Mutations at the interface of a minibinder and a nucleotidyltransferase substrate binding protein-like protein

Target, a bacterial nucleotidyltransferase substrate binding protein-like protein (possibly one domain of it): MADLEQRPLAACDLEHLSKENRRLLDQFAYRYTRLQDDMGARLMPAILRALGEEVAAMPALDRLNRLEQLGWLPSAEEWVELRRIRNEFAHDYPATAQERLERLQLAFSSARRLLEILAILDGKIQQRFPKMGQSSQGDGRGVN
Starting binder, the first reference: MSIYEKAEKYVKEKYGEKGGDPEFLKLIPLIIYLFVGFFDDDEELKEYLKSLSEEELEELKKEAKENIDLLKEEIDELEKIVK

Predicted starting complex, target first:
């Protein structure tokens, strides 16, 4: 016997987005996917190279594990999952409206986590590789 | 030659064709900000960035922060819509 299931109304809203909201979604999708690609393909290898690692000799998973081991990446396993989520968002077409809504909401939380990881990496970069040059204001005799 | 053209040339030589994508070039300020202290074998790019005024460097950092802020704003607005 099949039970009747209550589906959230929000799934239907994705099919009727205004042109402005569809444009907003497209802008999000562009920035989200590009940010993760740049973090994984450029930022992380650049960090490893700056730390003296032989990146060319490392398969991609080894790079993530090494960053985690060095205390730079919170979790290699998490990064792999975040990439899976982005890949499904960018390439898969879910069969139902409810699945489309769930996929989009997962993409939002995933993108927020990317930004948290970026802030962690940026903070460690600033600690490990301090700014080049600094201006020194002379202490005036007036102490003013 | 502009800072973006020099960065594009470097990125193409170092990272291949994906680095030359024009849409990717809008993210170069963020990449340059994160990479400047990390390019251990790119003295030409480092010398170019060192030749920039503090104002020009600050403009690159501001542009990178604006892109990050735009993504945050897009998420916030979209979550209100789709709930």

The structures and binding outcomes below are all computed estimates drawn from modelled interfaces; none has been measured.

1. The first candidate carries p.Tyr15Gln + p.Phe35Gln + p.Val82Asn. In the reference, Tyr15 in helix 1 has no steady target contact, Phe35 in helix 2 rests on target Leu43, and Val82 in helix 4 sits among target Leu14, Leu101 and Phe108. Assuming this candidate were built, would it beat the reference at binding the target?
Prediction: Probably not; it would fall short, and the reference stays. The model gives no reliable placement for the new side chains, so their contacts cannot be read. A likely factor is that polar amides replace greasy side chains at two contact positions.

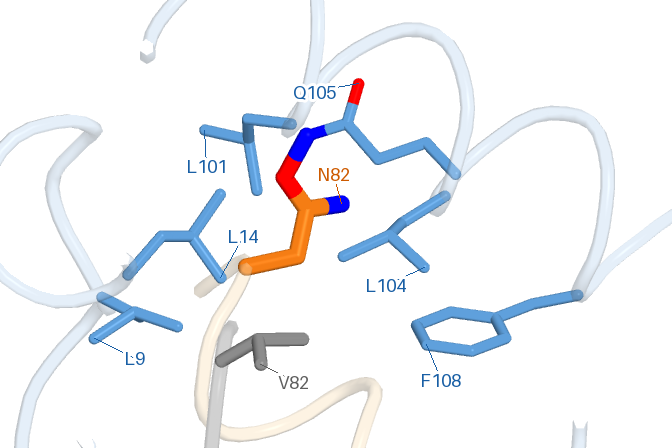
Close-up of p.Val82Asn, with the old side chain gray, the new one orange and target residues, including Leu14, Leu101 and Phe108, blue. These views use one predicted model apiece and draw its polar contacts as dashes; the discussion ignores those that don't recur across predictions.

2. Next comes p.Pro22Glu + p.Glu74Met. Pro22, in helix 2, has no steady target contact. Glu74, in helix 4, lies against target Leu24, Gln27, Phe28 and Arg31, and forms a salt bridge with Arg31. Is this pair a neutral change as far as binding goes?
Prediction: No, it's beneficial, and this candidate becomes the reference. Met74 covers the same four residues without the salt bridge, and Glu22 now touches target Phe129. The pose shifts, and the side chain of binder Lys26 gains hydrogen bonds to the backbone of Phe129 and Pro130. Methionine probably suits the nonpolar surface of Leu24 and Phe28, though the two mutations' effects cannot be separated.

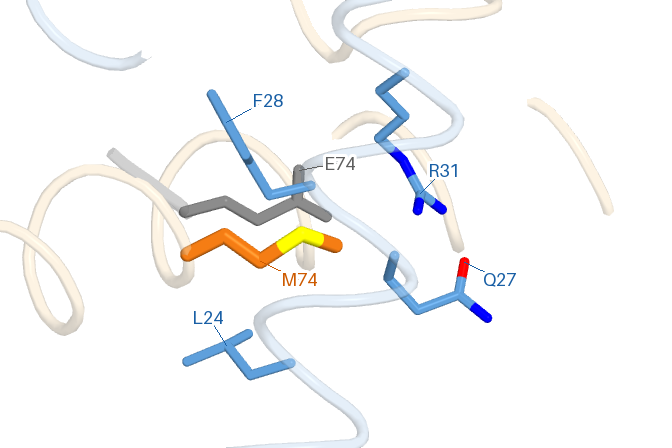
Close-up of p.Glu74Met, with target Leu24, Gln27, Phe28 and Arg31 drawn.

3. The third candidate has p.Glu22Asp + p.Ile28Val + p.Glu66Asp. Glu22 touches target Phe129, Ile28 in helix 2 packs against Arg42 and Leu43, and Glu66 in helix 4 touches nothing steadily. Is this binder predicted to be a worse binder than the reference?
Prediction: Yes, it binds worse, so the reference is unchanged. Asp22 loses Phe129, and Val28 keeps only Leu43. As the pose shifts, binder Tyr4 gives up its hydrogen bond and packing with target Asp38. All three new side chains are shorter, which may reduce their reach, but no single one can be blamed.

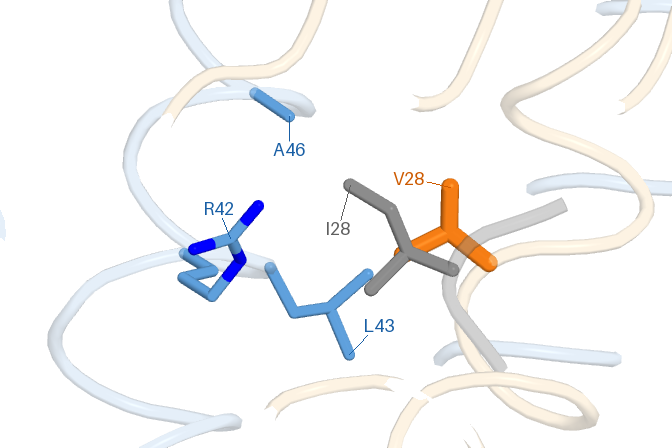
Close-up of p.Ile28Val, with target Arg42, Leu43 and Ala46 drawn.

4. A single mutation follows, p.Leu78Ala in helix 4. Leu78 packs against target Leu24, Leu25, Phe28 and Phe108. Is the p.Leu78Ala candidate a stronger binder?
Prediction: No, it binds about as well, and the reference keeps Leu78. Ala78 still reaches Leu24 and Phe108, while binder Ile81 picks up contacts with Leu24 and Leu25. That neighbouring nonpolar contact may compensate for the smaller side chain.

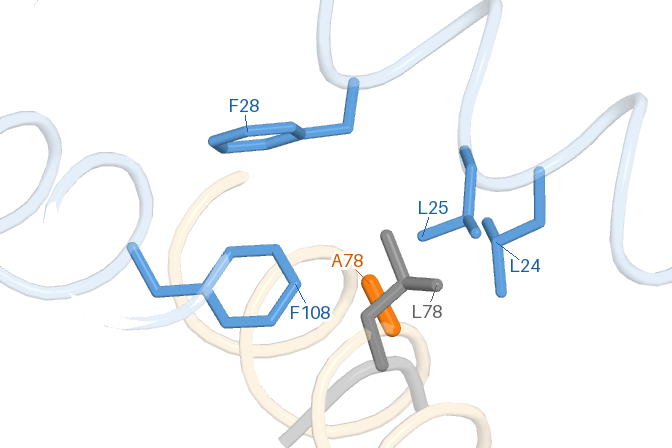
Close-up of p.Leu78Ala, with target Leu24, Leu25, Phe28 and Phe108 drawn.

5. Now p.Glu79Trp, one helical turn from the end of helix 4. Glu79 packs on target Phe108 and forms a salt bridge with Arg112. Assuming it were built, would this candidate beat the reference?
Prediction: Probably not; they'd be even, and the reference keeps Glu79. Trp79 lies against Gln105 and Phe108 but has no salt bridge. Aromatic packing on Phe108 may offset the lost charge pair.

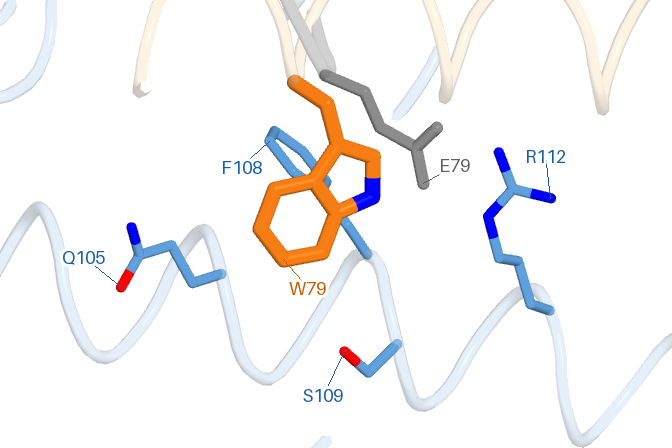
Close-up of p.Glu79Trp, with target Gln105, Phe108, Ser109 and Arg112 drawn.

6. The next candidate combines p.Tyr4Glu + p.Gly19Trp + p.Ile32Asn. Tyr4 in helix 1 hydrogen-bonds to target Asp38 and packs on Asp38 and Arg42. Gly19, in a loop, has no steady contact. Ile32 in helix 2 packs on Asp38, Met39 and Leu118. Is the trio neutral for binding?
Prediction: No, it's detrimental, and the reference stands. None of the three new residues holds a steady target contact, and in the shifted pose binder Leu25 loses Ile47 and Ile125. Glu4 would bring negative charge towards Asp38, and Asn32 is a poor match for Leu118; either could contribute.

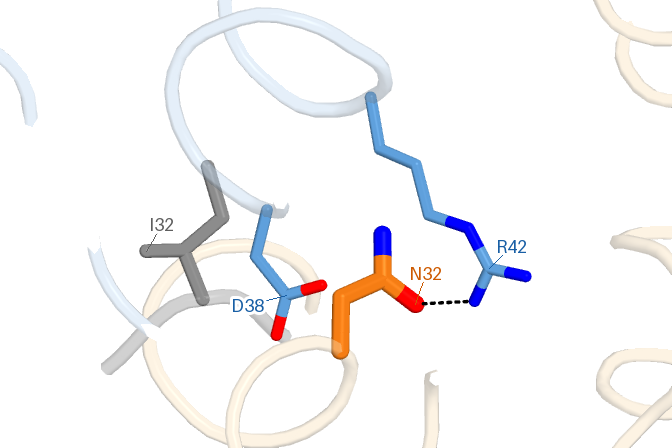
Close-up of p.Ile32Asn, the old binder laid onto the new pose, with target Asp38 and Arg42 drawn.

7. Here the mutations are p.Val36Pro + p.Glu79Arg. Val36 in helix 2 packs on target Leu35; Glu79 packs on Phe108 and pairs with Arg112. Is this candidate a worse binder than the reference?
Prediction: Yes, it binds much worse, and the reference is kept. Pro36 makes a backbone hydrogen bond to Tyr30. Arg79 still packs on Phe108 and hydrogen-bonds to Ser109, but sits close to Arg112. The pose moves, costing binder Phe35 its contact with Arg34. Like charges at Arg112 and a proline within a helix are both plausible causes, and the pair leaves them unseparated.

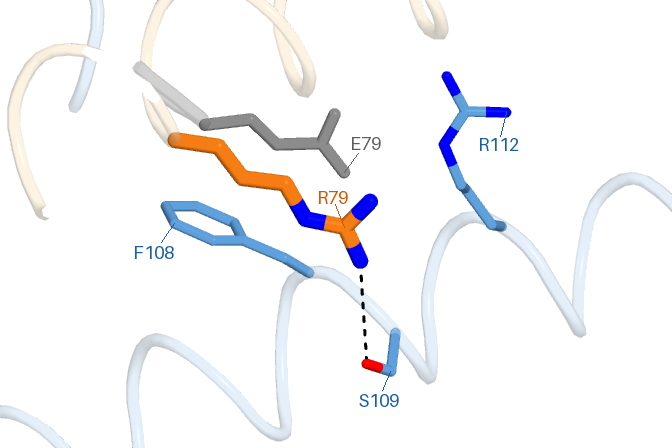
Close-up of p.Glu79Arg, with target Phe108, Ser109 and Arg112 drawn.

8. This candidate has p.Ile28Val + p.Glu66Ala + p.Leu71Ile. Ile28 packs on target Arg42 and Leu43, Glu66 has no steady contact, and Leu71 in helix 4 packs on Arg31. Is it a stronger binder?
Prediction: No, it's a much weaker binder, and the reference remains. Val28 has no steady contact, whereas Ile71 holds Arg31 and adds Leu115. Binder Lys26 also loses its packing on Phe129, and Phe35 its packing on Arg34. These modest changes do not really explain so large a drop.

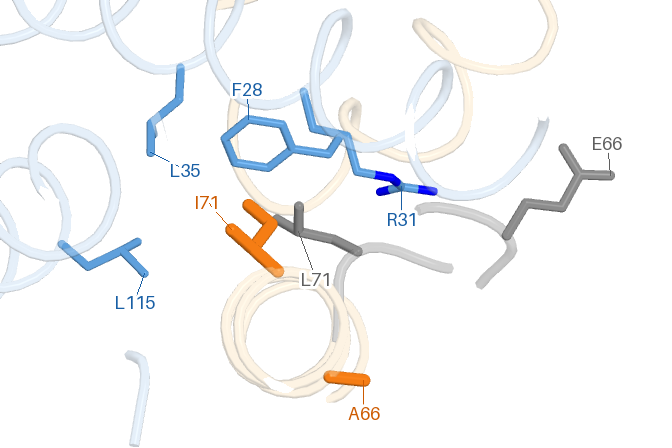
Close-up of p.Leu71Ile and p.Glu66Ala, with target Phe28, Arg31, Leu35 and Leu115 drawn.

9. Two mutations come together in p.Pro29Arg + p.Leu70Asp. Pro29 in helix 2 packs on target Leu43, Asp122 and Ile125; Leu70 in helix 4 has no steady contact. Assuming it were built, would this candidate beat the reference?
Prediction: Probably not; it would fall short, leaving the reference in place. Arg29 gains a salt bridge with Asp122 and keeps Ile125, but loses Leu43 and comes near Lys131, another positive charge. Asp70 only grazes Arg31. The nonpolar part of the site around residue 29 may suit a charged side chain poorly, despite the new salt bridge.

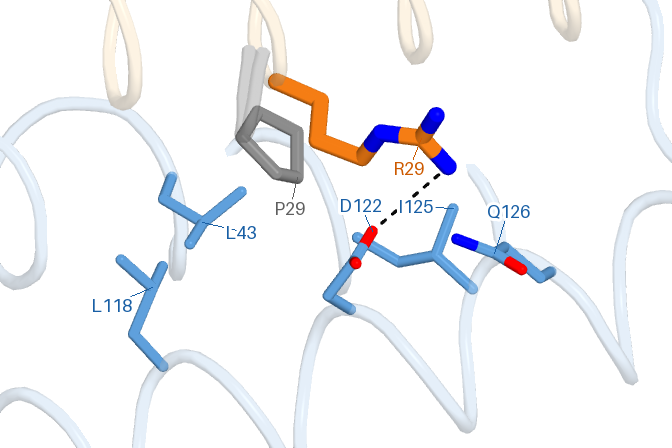
Close-up of p.Pro29Arg, with target Leu43, Leu118, Asp122, Ile125 and Gln126 drawn.

10. Helix 2 takes all three mutations in p.Glu23Met + p.Leu25Ile + p.Val36Ala. Glu23 grazes target Met132, Leu25 is set among Ala46, Ile47, Ile125 and Phe129, and Val36 packs on Leu35. Is the set neutral for binding?
Prediction: No, it's detrimental, and the reference carries on. Met23 has no steady contact, Ile25 loses Ile47, and Ala36 only skims Leu35. Reduced nonpolar contact is the likely reason, shared among the mutations in unknown proportion.

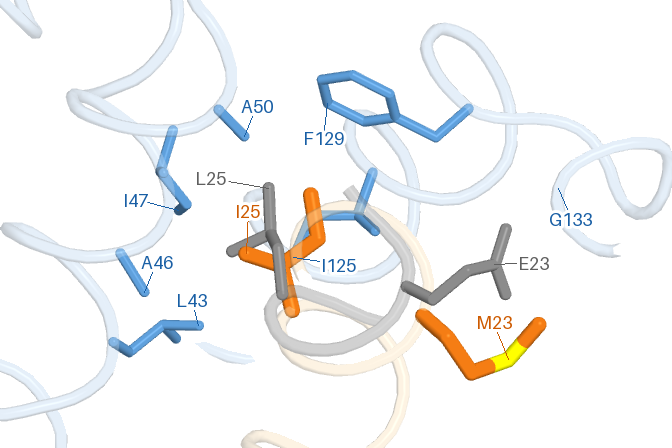
Close-up of p.Leu25Ile and p.Glu23Met, with target residues including Ala46, Ile47, Ile125 and Phe129 drawn.

11. One mutation this time, p.Lys62Glu in helix 4, where Lys62 has no steady target contact. Is this candidate a worse binder than the reference?
Prediction: No, it binds better, and it becomes the new reference. Glu62 has no steady contact either, so the contacts do not explain the gain. The mutation reverses a charge, which could act at longer range, but that is only a guess.

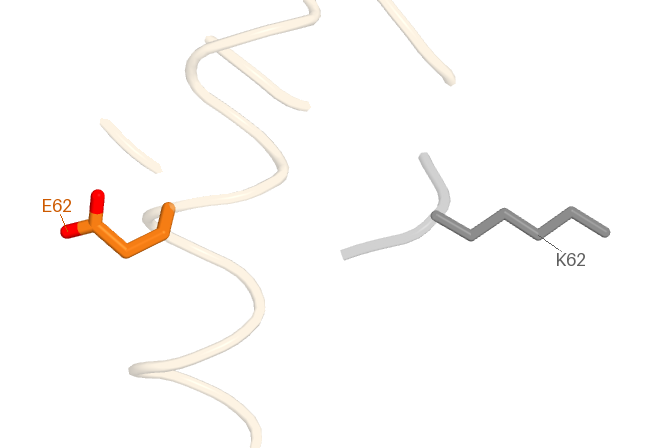
Close-up of p.Lys62Glu, the old binder laid onto the new pose, with no target residue close enough to be drawn.

12. The candidate is p.Gly37Pro + p.Lys65Tyr + p.Lys72Glu. Gly37 in helix 2 has no steady contact; in helix 4, Lys65 grazes target Asp122 and Gln126, and Lys72 packs on Leu115. Is it a stronger binder?
Prediction: No, it's a much weaker binder, and the reference holds. Tyr65 hydrogen-bonds to and packs on Asp122, Glu72 stays on Leu115, and Pro37 just reaches Tyr30 and Arg31. The contacts therefore do not account for the loss; proline's constraint on the helix is one possibility.

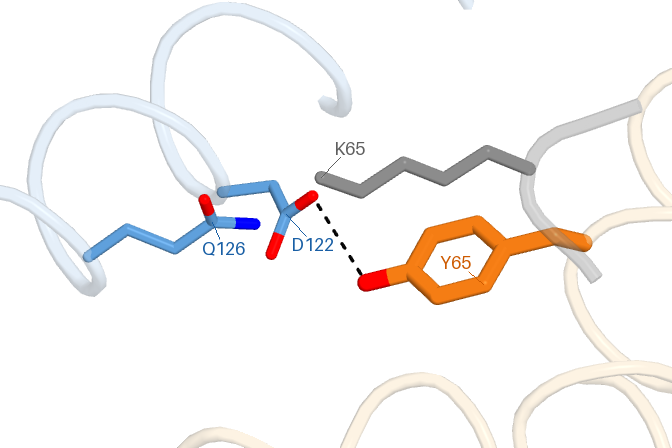
Close-up of p.Lys65Tyr, with target Asp122 and Gln126 drawn.

13. Helix 2 changes again with p.Leu25Phe + p.Pro29His + p.Phe35Leu. Leu25 packs on target Ala46, Ile47, Ile125 and Phe129, Pro29 on Leu43 and Asp122, and Phe35 on Arg34. Assuming it were built, would this candidate beat the reference?
Prediction: Probably not; it would fall far short, and the reference stays. The pose shifts: Phe25 now meets Tyr30 and Arg34, His29 meets Arg42, and Leu35 merely brushes Asp122, Ile125 and Met132. Tyr4 loses Asp38 and Arg42. The altered side-chain sizes may no longer fit the original arrangement, but the three effects are entangled.

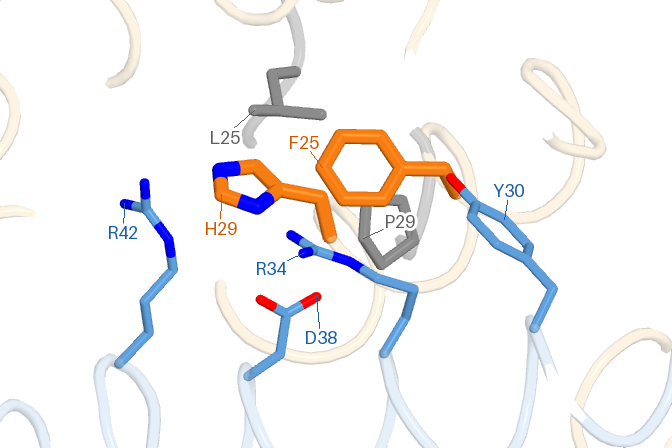
Close-up of p.Leu25Phe and p.Pro29His, the old binder laid onto the new pose, with target Tyr30, Arg34, Asp38 and Arg42 drawn.

14. Consider p.Glu63Gln, in helix 4, where Glu63 makes no steady target contact. Is it a neutral change as far as binding goes?
Prediction: No, it's detrimental, and Glu63 stays in the reference. Gln63 makes no steady contact either, so the model's contacts offer no explanation. What is certain is that a negative charge is removed.

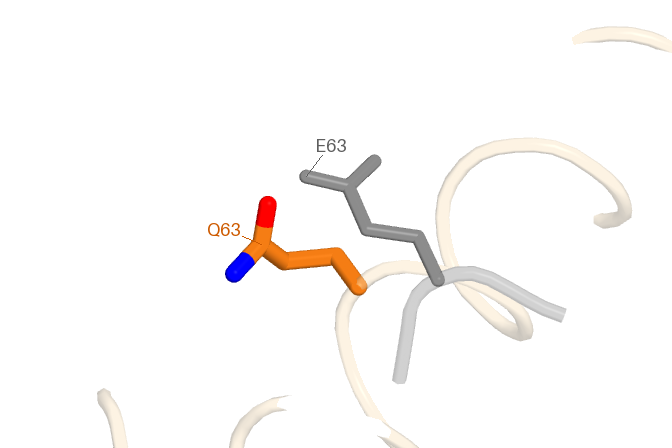
Close-up of p.Glu63Gln, with no target residue close enough to be drawn.

15. Two helix 4 residues change in p.Ile68Val + p.Leu71Ile. Both Ile68 and Leu71 pack on target Leu115. Is this candidate a worse binder than the reference?
Prediction: Yes, it binds worse, so the reference is untouched. Neither Val68 nor Ile71 keeps a steady target contact. Lost nonpolar packing on Leu115 is a reasonable explanation, though the two changes are not separated.

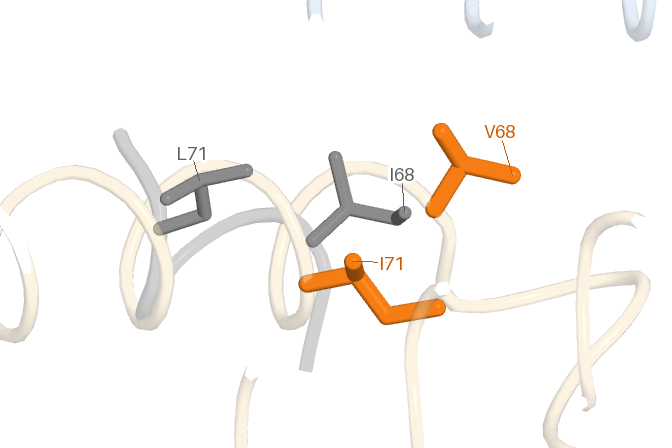
Close-up of p.Leu71Ile and p.Ile68Val, the old binder laid onto the new pose, with no target residue close enough to be drawn.

16. Next is p.Phe35Tyr + p.Asn67Arg. Phe35 packs on target Arg34, while Asn67 in helix 4 has no steady contact. Is this candidate a stronger binder?
Prediction: No, it binds about as well, and the reference keeps Phe35 and Asn67. Tyr35 still packs on Arg34 and adds a hydrogen bond to it; Arg67 touches nothing steadily. Keeping an aromatic ring at position 35 probably helps preserve binding.

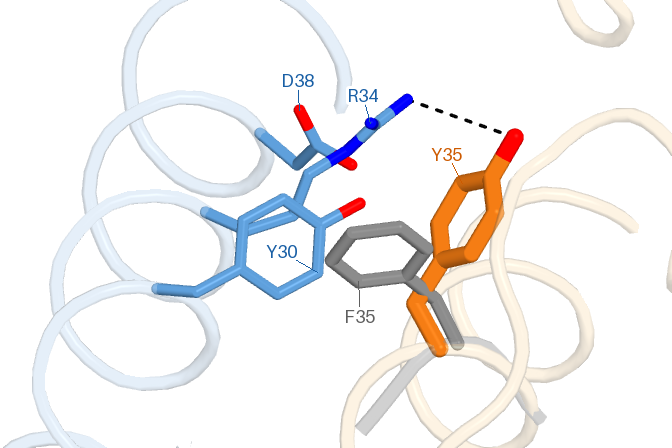
Close-up of p.Phe35Tyr, with target Tyr30, Arg34 and Asp38 drawn.

17. This candidate carries p.Ile28Val + p.Pro29Ile + p.Lys65Tyr. Ile28 packs on target Arg42 and Leu43, Pro29 on Leu43 and Asp122, and Lys65 grazes Asp122 and Gln126. Assuming it were built, would it beat the reference?
Prediction: Most likely, yes, and by a large margin; it becomes the reference. Val28 keeps both contacts, Ile29 adds Ile125, and Tyr65 hydrogen-bonds to Asp122 and Gln126. Binder Leu25 also reaches Ala50. Better nonpolar packing by Ile29 and the polar contacts of Tyr65 are likely contributors, but the trio does not reveal their shares.

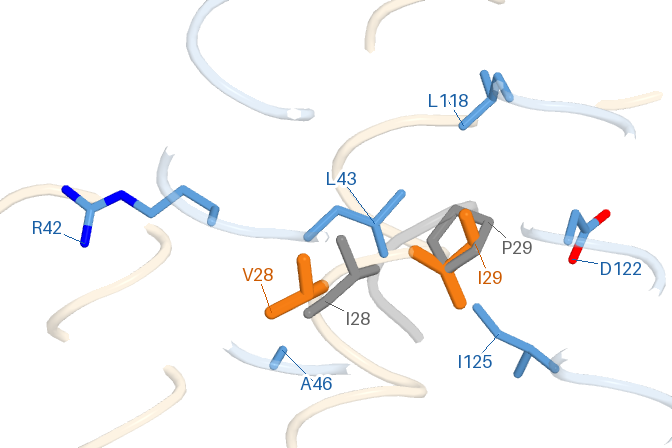
Close-up of p.Pro29Ile and p.Ile28Val, with target residues including Arg42, Leu43, Asp122 and Ile125 drawn.

18. Position 35 is tested alone with p.Phe35Ala. In the current reference, Phe35 packs on target Tyr30, Arg31 and Arg34, and its backbone hydrogen-bonds to Arg31. Is the mutation neutral for binding?
Prediction: No, it's strongly detrimental, and Phe35 stays. Ala35 keeps only Arg34, while binder Ile29 loses Leu43 and Ile125 and gains Leu118. Losing the large aromatic side chain is the likely cause.

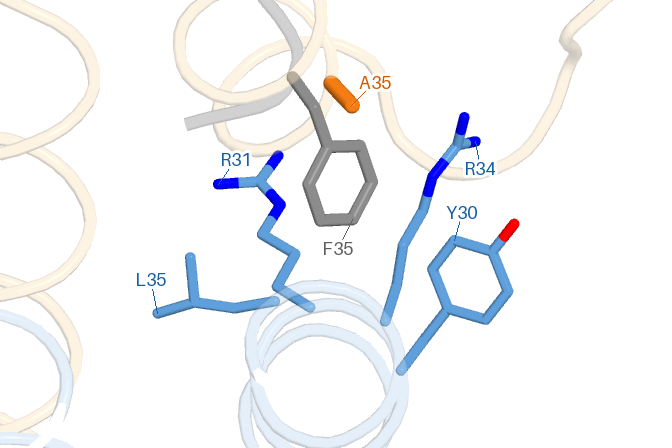
Close-up of p.Phe35Ala, with target Tyr30, Arg31, Arg34 and Leu35 drawn.

19. The same position takes an acid in p.Phe35Asp, replacing the same Phe35 contacts with Tyr30, Arg31 and Arg34. Is this candidate a worse binder than the reference?
Prediction: Yes, it binds much worse, and the reference is retained. Asp35 forms a salt bridge with Arg34 and keeps the backbone hydrogen bond to Arg31, but loses Tyr30 and lies near the like charge of Asp38. The salt bridge apparently does not replace the ring's packing.

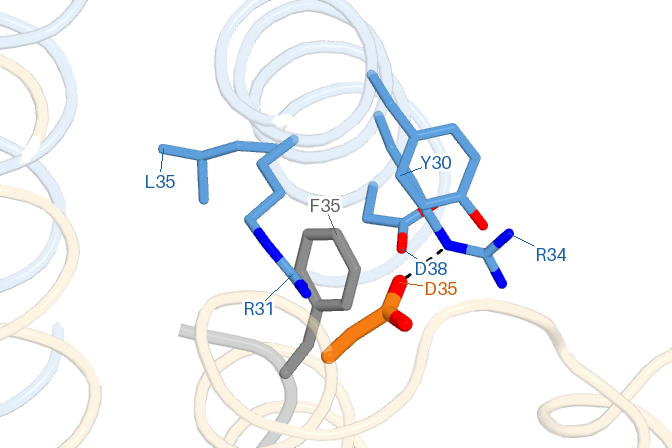
Close-up of p.Phe35Asp, with target Tyr30, Arg31, Arg34, Leu35 and Asp38 drawn.

The overall best is the candidate from trial 17, predicted to bind far better than the start. It carries p.Pro22Glu + p.Ile28Val + p.Pro29Ile + p.Lys62Glu + p.Lys65Tyr + p.Glu74Met.
Final binder: MSIYEKAEKYVKEKYGEKGGDEEFLKLVILIIYLFVGFFDDDEELKEYLKSLSEEELEELKEEAYENIDLLKEMIDELEKIVK

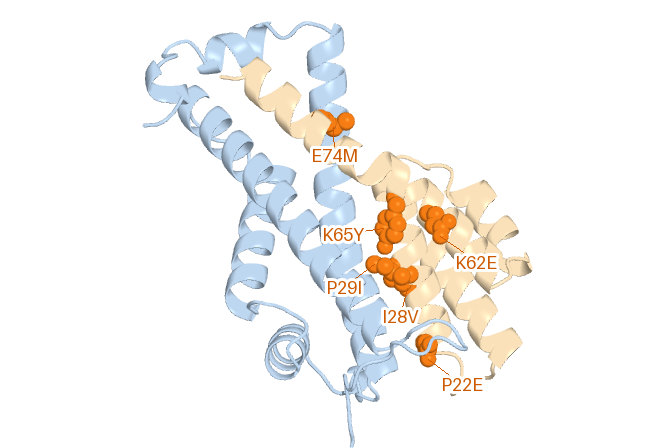
The whole final complex, target pale blue and binder pale orange, with the side chains that differ from the start as orange spheres.

What does this target want from a binder? The predictions favor two helices that bring nonpolar side chains to its helical surface, with polar groups placed where they have partners.

The clearest lesson is at position 35 in helix 2: keep a large aromatic side chain beside target Tyr30, Arg31 and Arg34. Alanine and aspartate each fail alone by a wide margin, while tyrosine, tested with a second mutation, holds even. Nearby, Leu25 and Ile29 serve the nonpolar patch of Leu43, Ala46 and Ile125. Arginine at 29 and isoleucine or phenylalanine at 25 appear only in losing combinations, so the warning against them is softer. Valine at 28 appears in both losing and winning sets, and is no verdict by itself.

In helix 4, Met74 suits the surface around Leu24 and Phe28, and Tyr65 offers hydrogen bonds to Asp122 and Gln126, though it also appears in one losing set. Position 78 tolerates alanine. At 79, glutamate pairs with Arg112 and tryptophan does equally well, while arginine, which places like charges together, is best avoided. Leucine at 71 looks safer than isoleucine, which appears only in losing sets.

Glutamate is favored at both 62 and 63, for reasons the contacts do not show. Finally, prolines at 36 and 37 accompany large predicted losses; avoiding them is prudent, though neither was tested alone.